Researcher: The target is a NUDIX domain-containing protein from Kitasatospora.

Target sequence: MRAPARRSPGPSHDTGPGLHLSTPGGARASPGTKTPPGPTCPEQAPRTDPAEEPWAPHPATSYVLCTDPGDRLLIVQAAGIGTWHLPGGVVEAGESPLDAVRREAREELGLVLDLVPDDLLGTEWAQARREGARDRIVFLWAGPMLSAADTDRIALQERELSAWRWADTGEAQRLLHPAVAARIRTPLQWPGRVTYQETRNGRTDPP

Starting nanobody: QVQLQESGGGLVQAGGSLRLSCAASGNLDDILSLGWYRQAPGKEREFVAAINILGRTAYADSVKGRFTISRDNAKNTVYLQMNSLKPEDTAVYYCASGNLEYWGQGTQVTVSS

Computed backbone of the complex, before any changes:
């Protein structure tokens, strides 16, 4: 349940050792079958991964959990399909998950969130729910408690989102996809921890 | 089924300090934050400060820099440290859940000139 327009995979690009290839910078050096990555793969050479059979190129996604003083959660609605989710989206080429969630908050809502690494709430491996989709690594961040003034400054990105709202926990459980609702429940139950969890078949294992 | 119990109010001279406590008990499953509201005679109840279980805080502009809210998750207790008190801080202070469903009985804070 992510904003549809934000679903670009990371750079399709591999970092394949065989370089000679052309200043063509054209050759993509990334996607393909998986091979166990060598530790030196942070490489500068062919950055594409065309046939690395042994490793899975999981997309990363990054979301923020913002609250207000009224015990409500900030949720957004995808344009077109109308599903509700957290602000955030896919981590793009050249950025970290923290960079991505800051960018998404600005793009989707016009909010400048001064998030730092210590704001991480948890990570999750999420099994794909549809044929053809990829399993994902999810990063969830603690956003600020937003004031009424902050809320008044929200500028929704109408190209990708049709609405935003404050939702109390019961509303959020009804409006969000069950897997998303489960994702946010863990940090609320185990405050003060950075948690790891896995979701299979729509069910999230406790940390 | 939530109970909120305030303590720590009293009389203090201007420039002084007080620390309020709010202990929460009962079924807290749907309570994300606790906060303080205050009401002076003849005025509307106003927000003072709140803190949630993620440690995020919010303050009314009139108290920023003077009041600090904190939370002890193990004790389910929220504290309001009030420094540099002014006569206009005189009010009954209420602890409340963020959704405003649960309230304490209130504790009087009086700041004399």
């Amino acid at each position: 349940m992510r904003a549809p327009a934000r679903r670009s995979p990371g750079p399709s690009h591999d970092t394949g050792p065989g370089l000679h290839l052309s200043t063509p910078g054209g050759a993509r050096a990334s996607p393909g079958t998986k091979t166990p990555p060598g530790p030196t793969c942070p490489e500068q050479a062919p950055r594409t991964d065309p046939a690395e059979e042994p490793w899975a190129p999981h997309p990363a996604t990054s979301y923020v959990l913002c609250t207000d003083p009224g015990d409500r959660l900030l949720i957004v609605q995808a344009a077109g399909i109308g599903t509700w989710h957290l602000p955030g989206g896919v981590v793009e080429a050249g950025e970290s998950p923290l960079d991505a969630v800051r960018r998404e908050a600005r793009e989707e809502l016009g909010l400048v969130l001064d998030l730092v690494p210590d704001d991480l709430l948890g990570t999750e491996w999420a099994q794909a729910r549809r044929e053809g989709a990829r399993d994902r690594i999810v990063f969830l961040w603690a956003g600020p408690m937003l004031s009424a003034a902050d809320t008044d400054r929200i500028a929704l990105q109408e190209r990708e989102l049709s609405a935003w709202r404050w939702a109390d926990t019961g509303e959020a459980q009804r409006l969000l996809h069950p897997a998303v609702a489960a994702r946010i429940r863990t940090p609320l139950q185990w405050p003060g921890r950075v948690t790891y969890q896995e979701t299979r078949n729509g069910r999230t294992d406790p940390p | 089924q939530v109970q909120l119990q305030e303590s720590g109010g009293g009389l203090v001279q201007a420039g002084g300090s007080l620390r309020l406590s709010c202990a929460a008990s009962g079924n807290l499953d749907d309570i994300l934050s606790l906060g303080w509201y205050r009401q002076a005679p003849g005025k509307e109840r106003e927000f003072v400060a709140a803190i949630n279980i993620l440690g995020r805080t919010a303050y009314a502009d009139s108290v920023k820099g003077r009041f600090t809210i904190s939370r002890d998750n193990a004790k389910n207790t929220v504290y309001l440290q009030m420094n540099s008190l002014k006569p206009e801080d005189t009010a009954v202070y209420y602890c409340a859940s963020g959704n405003l469903e649960y309230w304490g009985q209130g504790t009087q804070v009086t700041v004399s000139s």

All structures and binding outcomes here are computer predictions, not measurements.

What happens with R56L+G98F, in the binder's CDR2 and CDR3?

Modeller: The pair is computed to be highly unfavorable. Binder Arg56 originally forms a salt bridge with target Asp119 and hydrogen bonds to the target backbone at Ala142 and Gly143. Leucine's side chain can do neither, but the variant cannot be placed reliably, and either edit could be responsible.

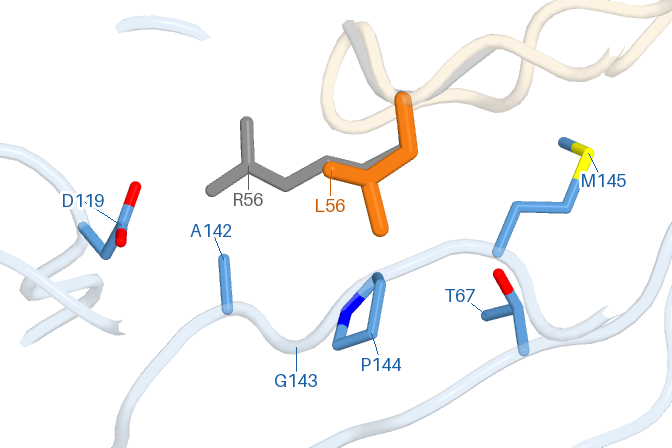
R56L is overlaid on the earlier pose near target Asp119, Ala142 and Gly143, with the old side chain gray, the new one orange and target residues blue. In every panel, a dashed line is a polar contact in that particular model; the text counts only contacts that most of the models share.

Researcher: What about L32Y+A50V+R56T, across CDR1 and CDR2?

Modeller: By the score, it is far inferior to the parent sequence. Binder Tyr32 lacks leucine's backbone hydrogen bond to target Asp71 and its contact with target Thr169. Binder Val50 meets target Met145 as alanine does, while the short Thr56 loses arginine's salt bridge and hydrogen bonds. The lost polar contacts may explain the drop.

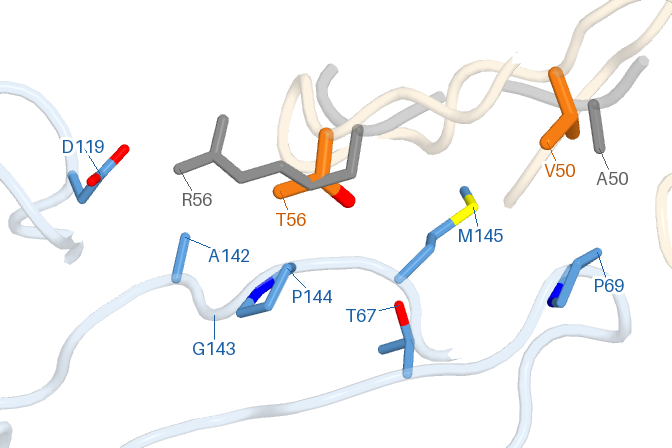
R56T and A50V are shown with target Asp119, Gly143 and Met145.

Researcher: And N52S alone, in CDR2?

Modeller: That edit is computed to be unfavorable. Binder Asn52 hydrogen bonds to target Thr67 and rests against target Met145, whereas serine only grazes both. Serine is also polar, so the problem is probably its shorter reach.

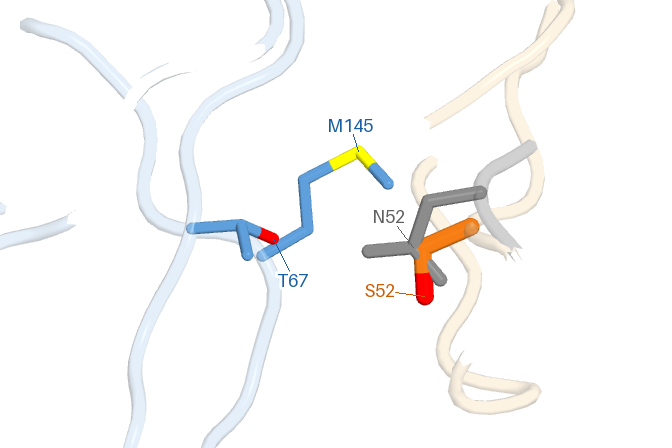
N52S appears beside target Thr67 and Met145.

Researcher: How does D30H+I51Y+N99H fare, with an edit in each CDR?

Modeller: It is about level by the score, so the parent sequence stays. Binder His30 remains peripheral, Tyr51 gives up isoleucine's faint contact with target Met145, and His99 sits more closely against target Asp71 than asparagine does. These marginal positions seem tolerant, though opposing effects could cancel.

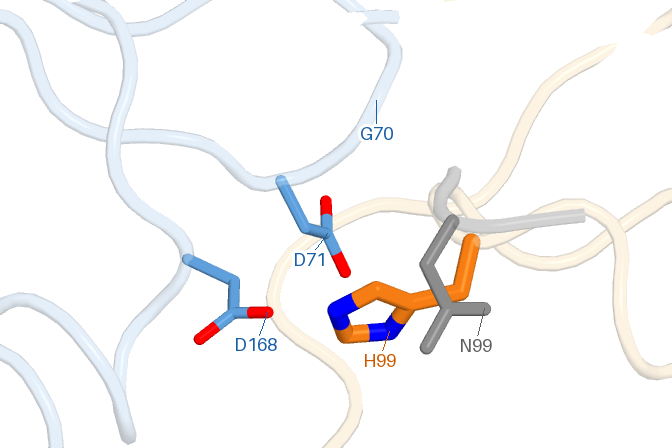
N99H is drawn with target Gly70, Asp71 and Asp168.

Researcher: What comes of I53L+R56Y+G98R, in CDR2 and CDR3?

Modeller: This variant is far inferior by the score. In the parent sequence, binder Ile53 lies against target Leu188, binder Arg56 pairs with target Asp119, and binder Gly98 skims the target loop from Pro69 to Asp71. No dependable arrangement emerges for the variant, so contacts cannot say which edit matters.

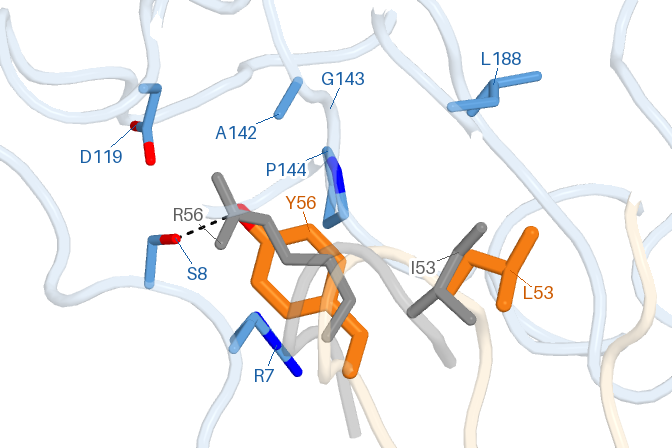
R56Y and I53L are shown with target residues including Asp119, Pro144 and Leu188.

Researcher: What does G98Q do by itself?

Modeller: It is computed to be strongly unfavorable. Glutamine presses against target Asp71, which glycine only skims, but binder Leu32 loses target Thr169 and binder Arg56 loses target Pro144. A side chain here may nudge the binder away from its other contacts.

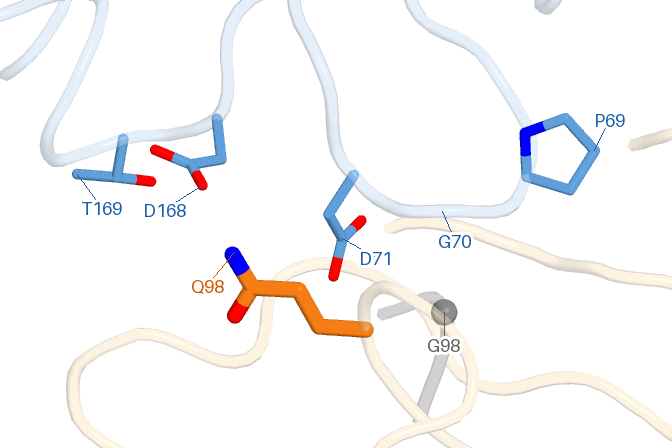
G98Q appears with target Pro69, Gly70, Asp71 and Thr169.

Researcher: And S33Q, in CDR1?

Modeller: The score rates it far inferior. Binder Ser33 hydrogen bonds to target Asp71 through both backbone and side chain. Glutamine keeps only the backbone bond of that pair, instead bonding to the backbone of target Pro69 and reaching target Met145. Despite some gains elsewhere, binder Ala50 and Ala58 both lose that methionine, suggesting that the longer side chain intrudes on their space.

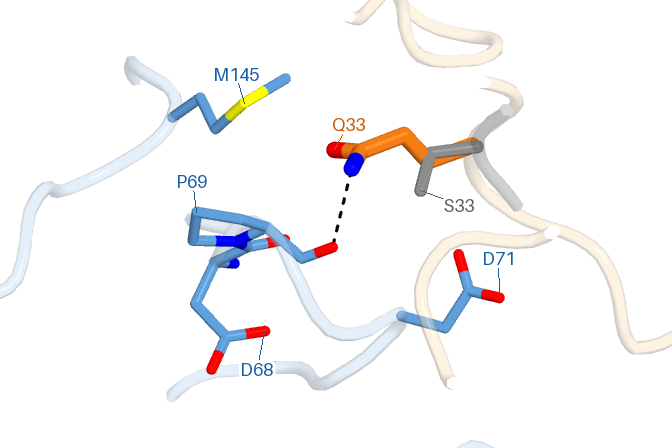
S33Q is drawn beside target Pro69, Asp71 and Met145.

Researcher: How about G98A, in CDR3?

Modeller: It is computed to be very unfavorable. Glycine's light contact with the target loop gives way to a complex too uncertain to interpret. Since only a methyl group is added, I infer tight space or a backbone shape that suits glycine.

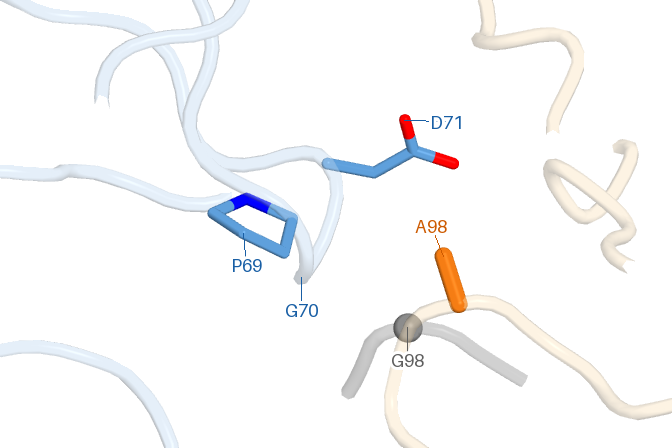
G98A is shown with target Pro69, Gly70 and Asp71.

Researcher: What is the result for D30G+R56K, in CDR1 and CDR2?

Modeller: It is superior by the score and becomes the parent sequence. Binder Lys56 keeps the salt bridge to target Asp119 while giving up arginine's hydrogen bonds to the target backbone and its contact with target Met145. Binder Leu54 gains target Ala142, and binder position 30 stays at the fringe. Removing its negative charge near target Asp71 might ease repulsion, but neither edit is isolated.

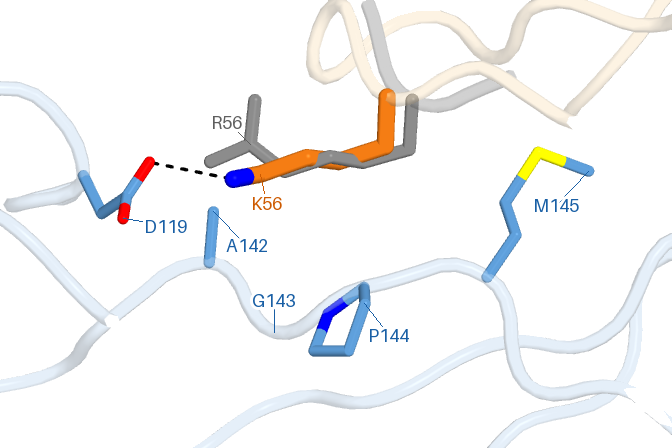
R56K appears with target Asp119 and the stretch from Ala142 to Met145.

Researcher: What about A58L, in CDR2?

Modeller: The edit is computed to be favorable and is carried forward. Alanine contacts only target Met145, while leucine also reaches target Pro69 and Ser147. The larger hydrophobic side chain probably covers this loop surface more fully.

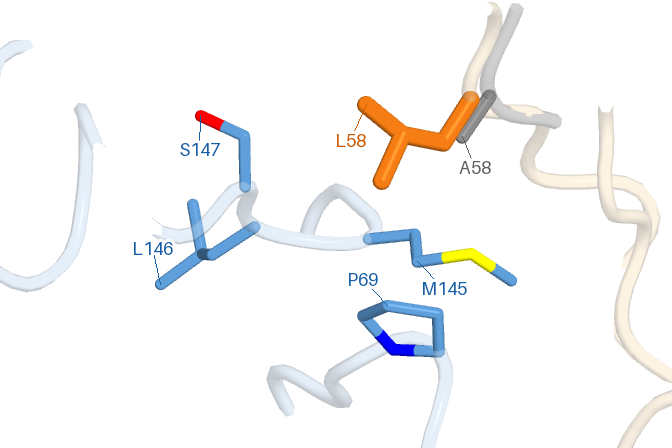
A58L is drawn with target Pro69, Met145, Leu146 and Ser147.

Researcher: How does G98H fare on this parent sequence?

Modeller: It is inferior by the score. Binder Gly98 now makes a backbone hydrogen bond to target Asp71, and histidine loses it, hardly meeting that residue. Binder Ser33 gains a bond to the backbone of target Pro69, apparently without compensating.

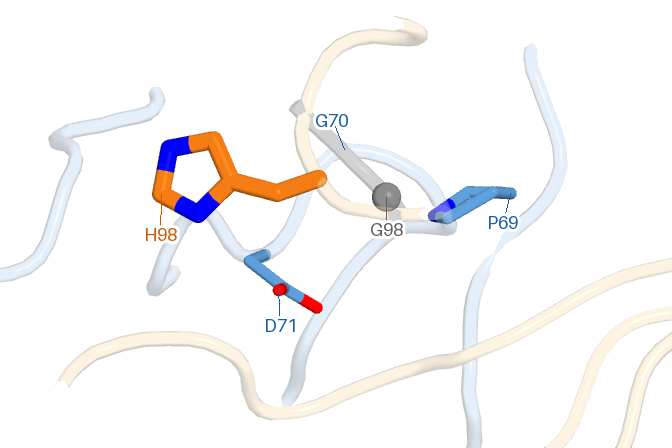
G98H is shown beside target Pro69, Gly70 and Asp71.

Researcher: And I31L+K56L, in CDR1 and CDR2?

Modeller: Together they are computed to be highly unfavorable. Binder position 31 only brushes target Asp71 either way. Binder Leu56 retains target Pro144 but loses target Ala142, Gly143 and the Asp119 salt bridge. Depriving that aspartate of its partner is the likelier cause.

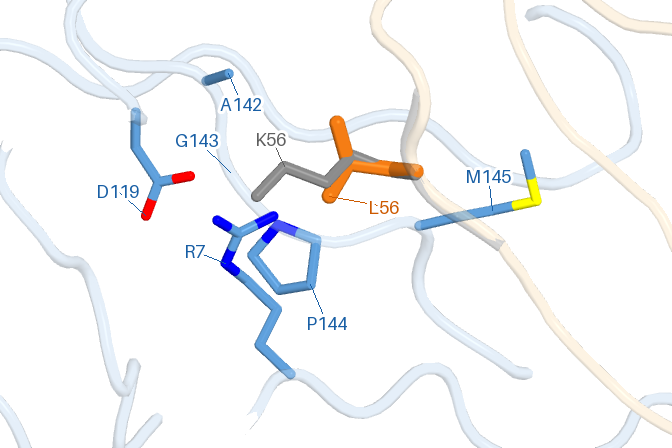
K56L appears with target Asp119, Ala142, Gly143 and Pro144.

Researcher: What happens with A50I+N52L, both in CDR2?

Modeller: By the score, the variant is far inferior. Binder Leu52 still meets target Met145 but cannot make asparagine's hydrogen bond to target Thr67. Binder Ile50, though larger than alanine, has less contact with the methionine. The binder shifts, gaining target Trp190 while its Leu58 loses target Pro69 and Ser147. Added bulk and the missing bond may both contribute.

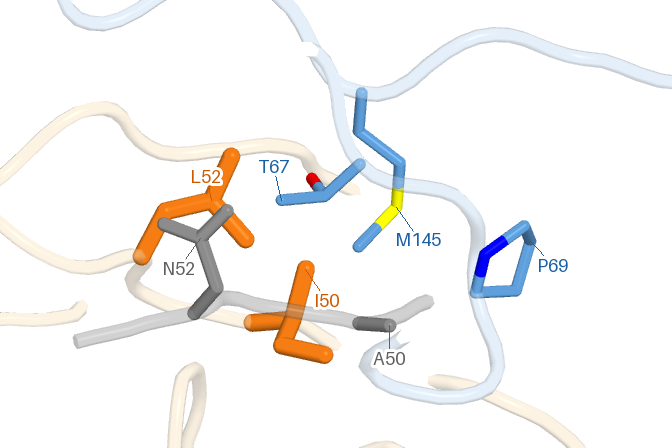
N52L and A50I are drawn with target Thr67, Pro69 and Met145.

Researcher: What about L54F+K56Y+T57S, also in CDR2?

Modeller: This combination is computed to be favorable and becomes the parent sequence. Binder Phe54 keeps leucine's contacts with target Leu121 and Ala142 and adds target Leu65 and Pro191, a hydrophobic patch that plausibly suits a ring. Binder Tyr56 replaces the salt bridge with a hydrogen bond to target Asp119, while still lying along target Gly143 and Pro144. Binder Ser57, like threonine, scarcely meets target Met145, and binder Leu32 gains target Thr67, Arg72 and Leu73.

No edit earns sole credit, but binder position 56 apparently needs no positive charge. The earlier tyrosine variant may have suffered from its other edits, particularly G98R.

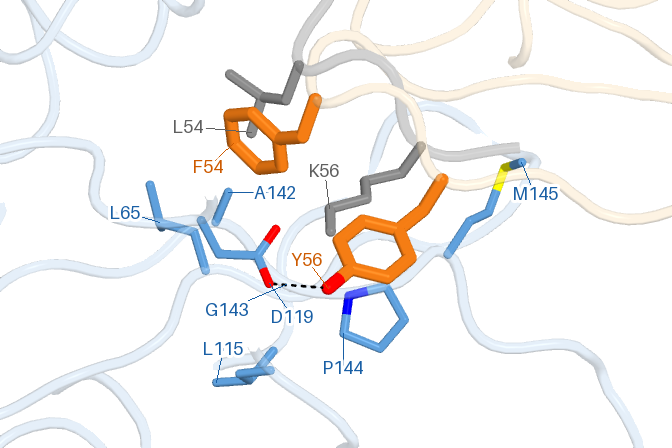
K56Y and L54F are shown with target Leu65, Asp119, Ala142 and Pro144.

Researcher: And F54Y+L58P+S97P, in CDR2 and CDR3?

Modeller: That variant is far inferior by the score. Binder Tyr54 loses target Leu65 and Pro191, perhaps because its hydroxyl suits the hydrophobic patch poorly. Binder Pro58 loses target Ser147 and most contact with target Met145, while binder position 97 stays marginal beside target Asp71. The binder shifts toward target Trp190. Prolines restrict the backbone and could contribute, but the effects cannot be separated.

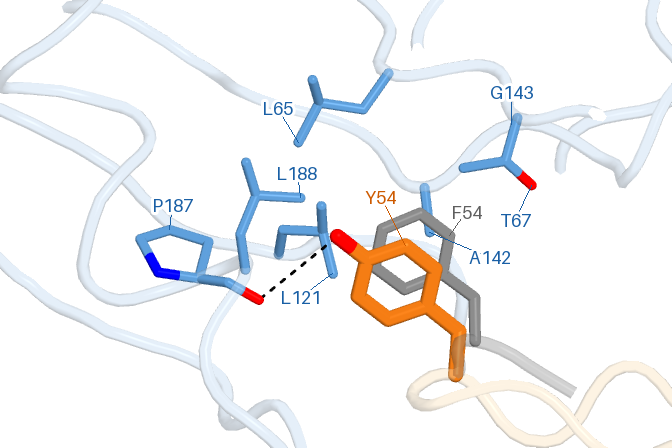
F54Y appears with target Leu65, Leu121, Ala142 and Leu188.

Researcher: Which design is best overall?

Modeller: The one carrying D30G+L54F+R56Y+T57S+A58L relative to the start. It is far superior to the starting nanobody by the score, and its interface is predicted with confidence.

Final sequence: QVQLQESGGGLVQAGGSLRLSCAASGNLDGILSLGWYRQAPGKEREFVAAINIFGYSLYADSVKGRFTISRDNAKNTVYLQMNSLKPEDTAVYYCASGNLEYWGQGTQVTVSS

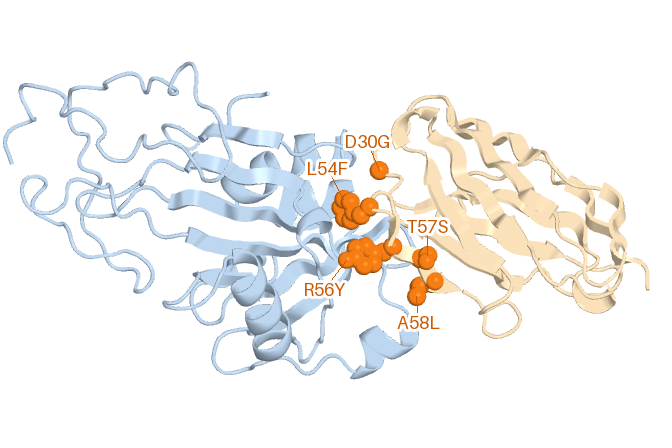
The whole final complex shows the target in pale blue and the binder in pale orange, with side chains that differ from the start as orange spheres.

Researcher: What does this target want from a binder?

Modeller: The predictions favor a CDR2 that combines hydrophobic coverage with well-placed polar groups. Binder Ile53 and Phe54 cover the patch formed by target Leu65, Leu121, Ala142, Leu188 and Pro191, while binder Ala50 and Leu58 meet target Met145. Binder Asn52 bonds to target Thr67, and binder position 56 does best with a long side chain whose polar tip reaches target Asp119, as arginine, lysine or tyrosine can.

Around target Asp71, they favor a close approach, with backbone hydrogen bonds from binder Leu32, Ser33, Gly98 and Asn99, plus serine's small hydroxyl. In the binder, they argue against replacing Gly98, lengthening Ser33 to glutamine, or losing the polar contacts at positions 52 and 56. More tentatively, they disfavor a hydroxyl at position 54 and prolines at 58 and 97, which appear only in combination.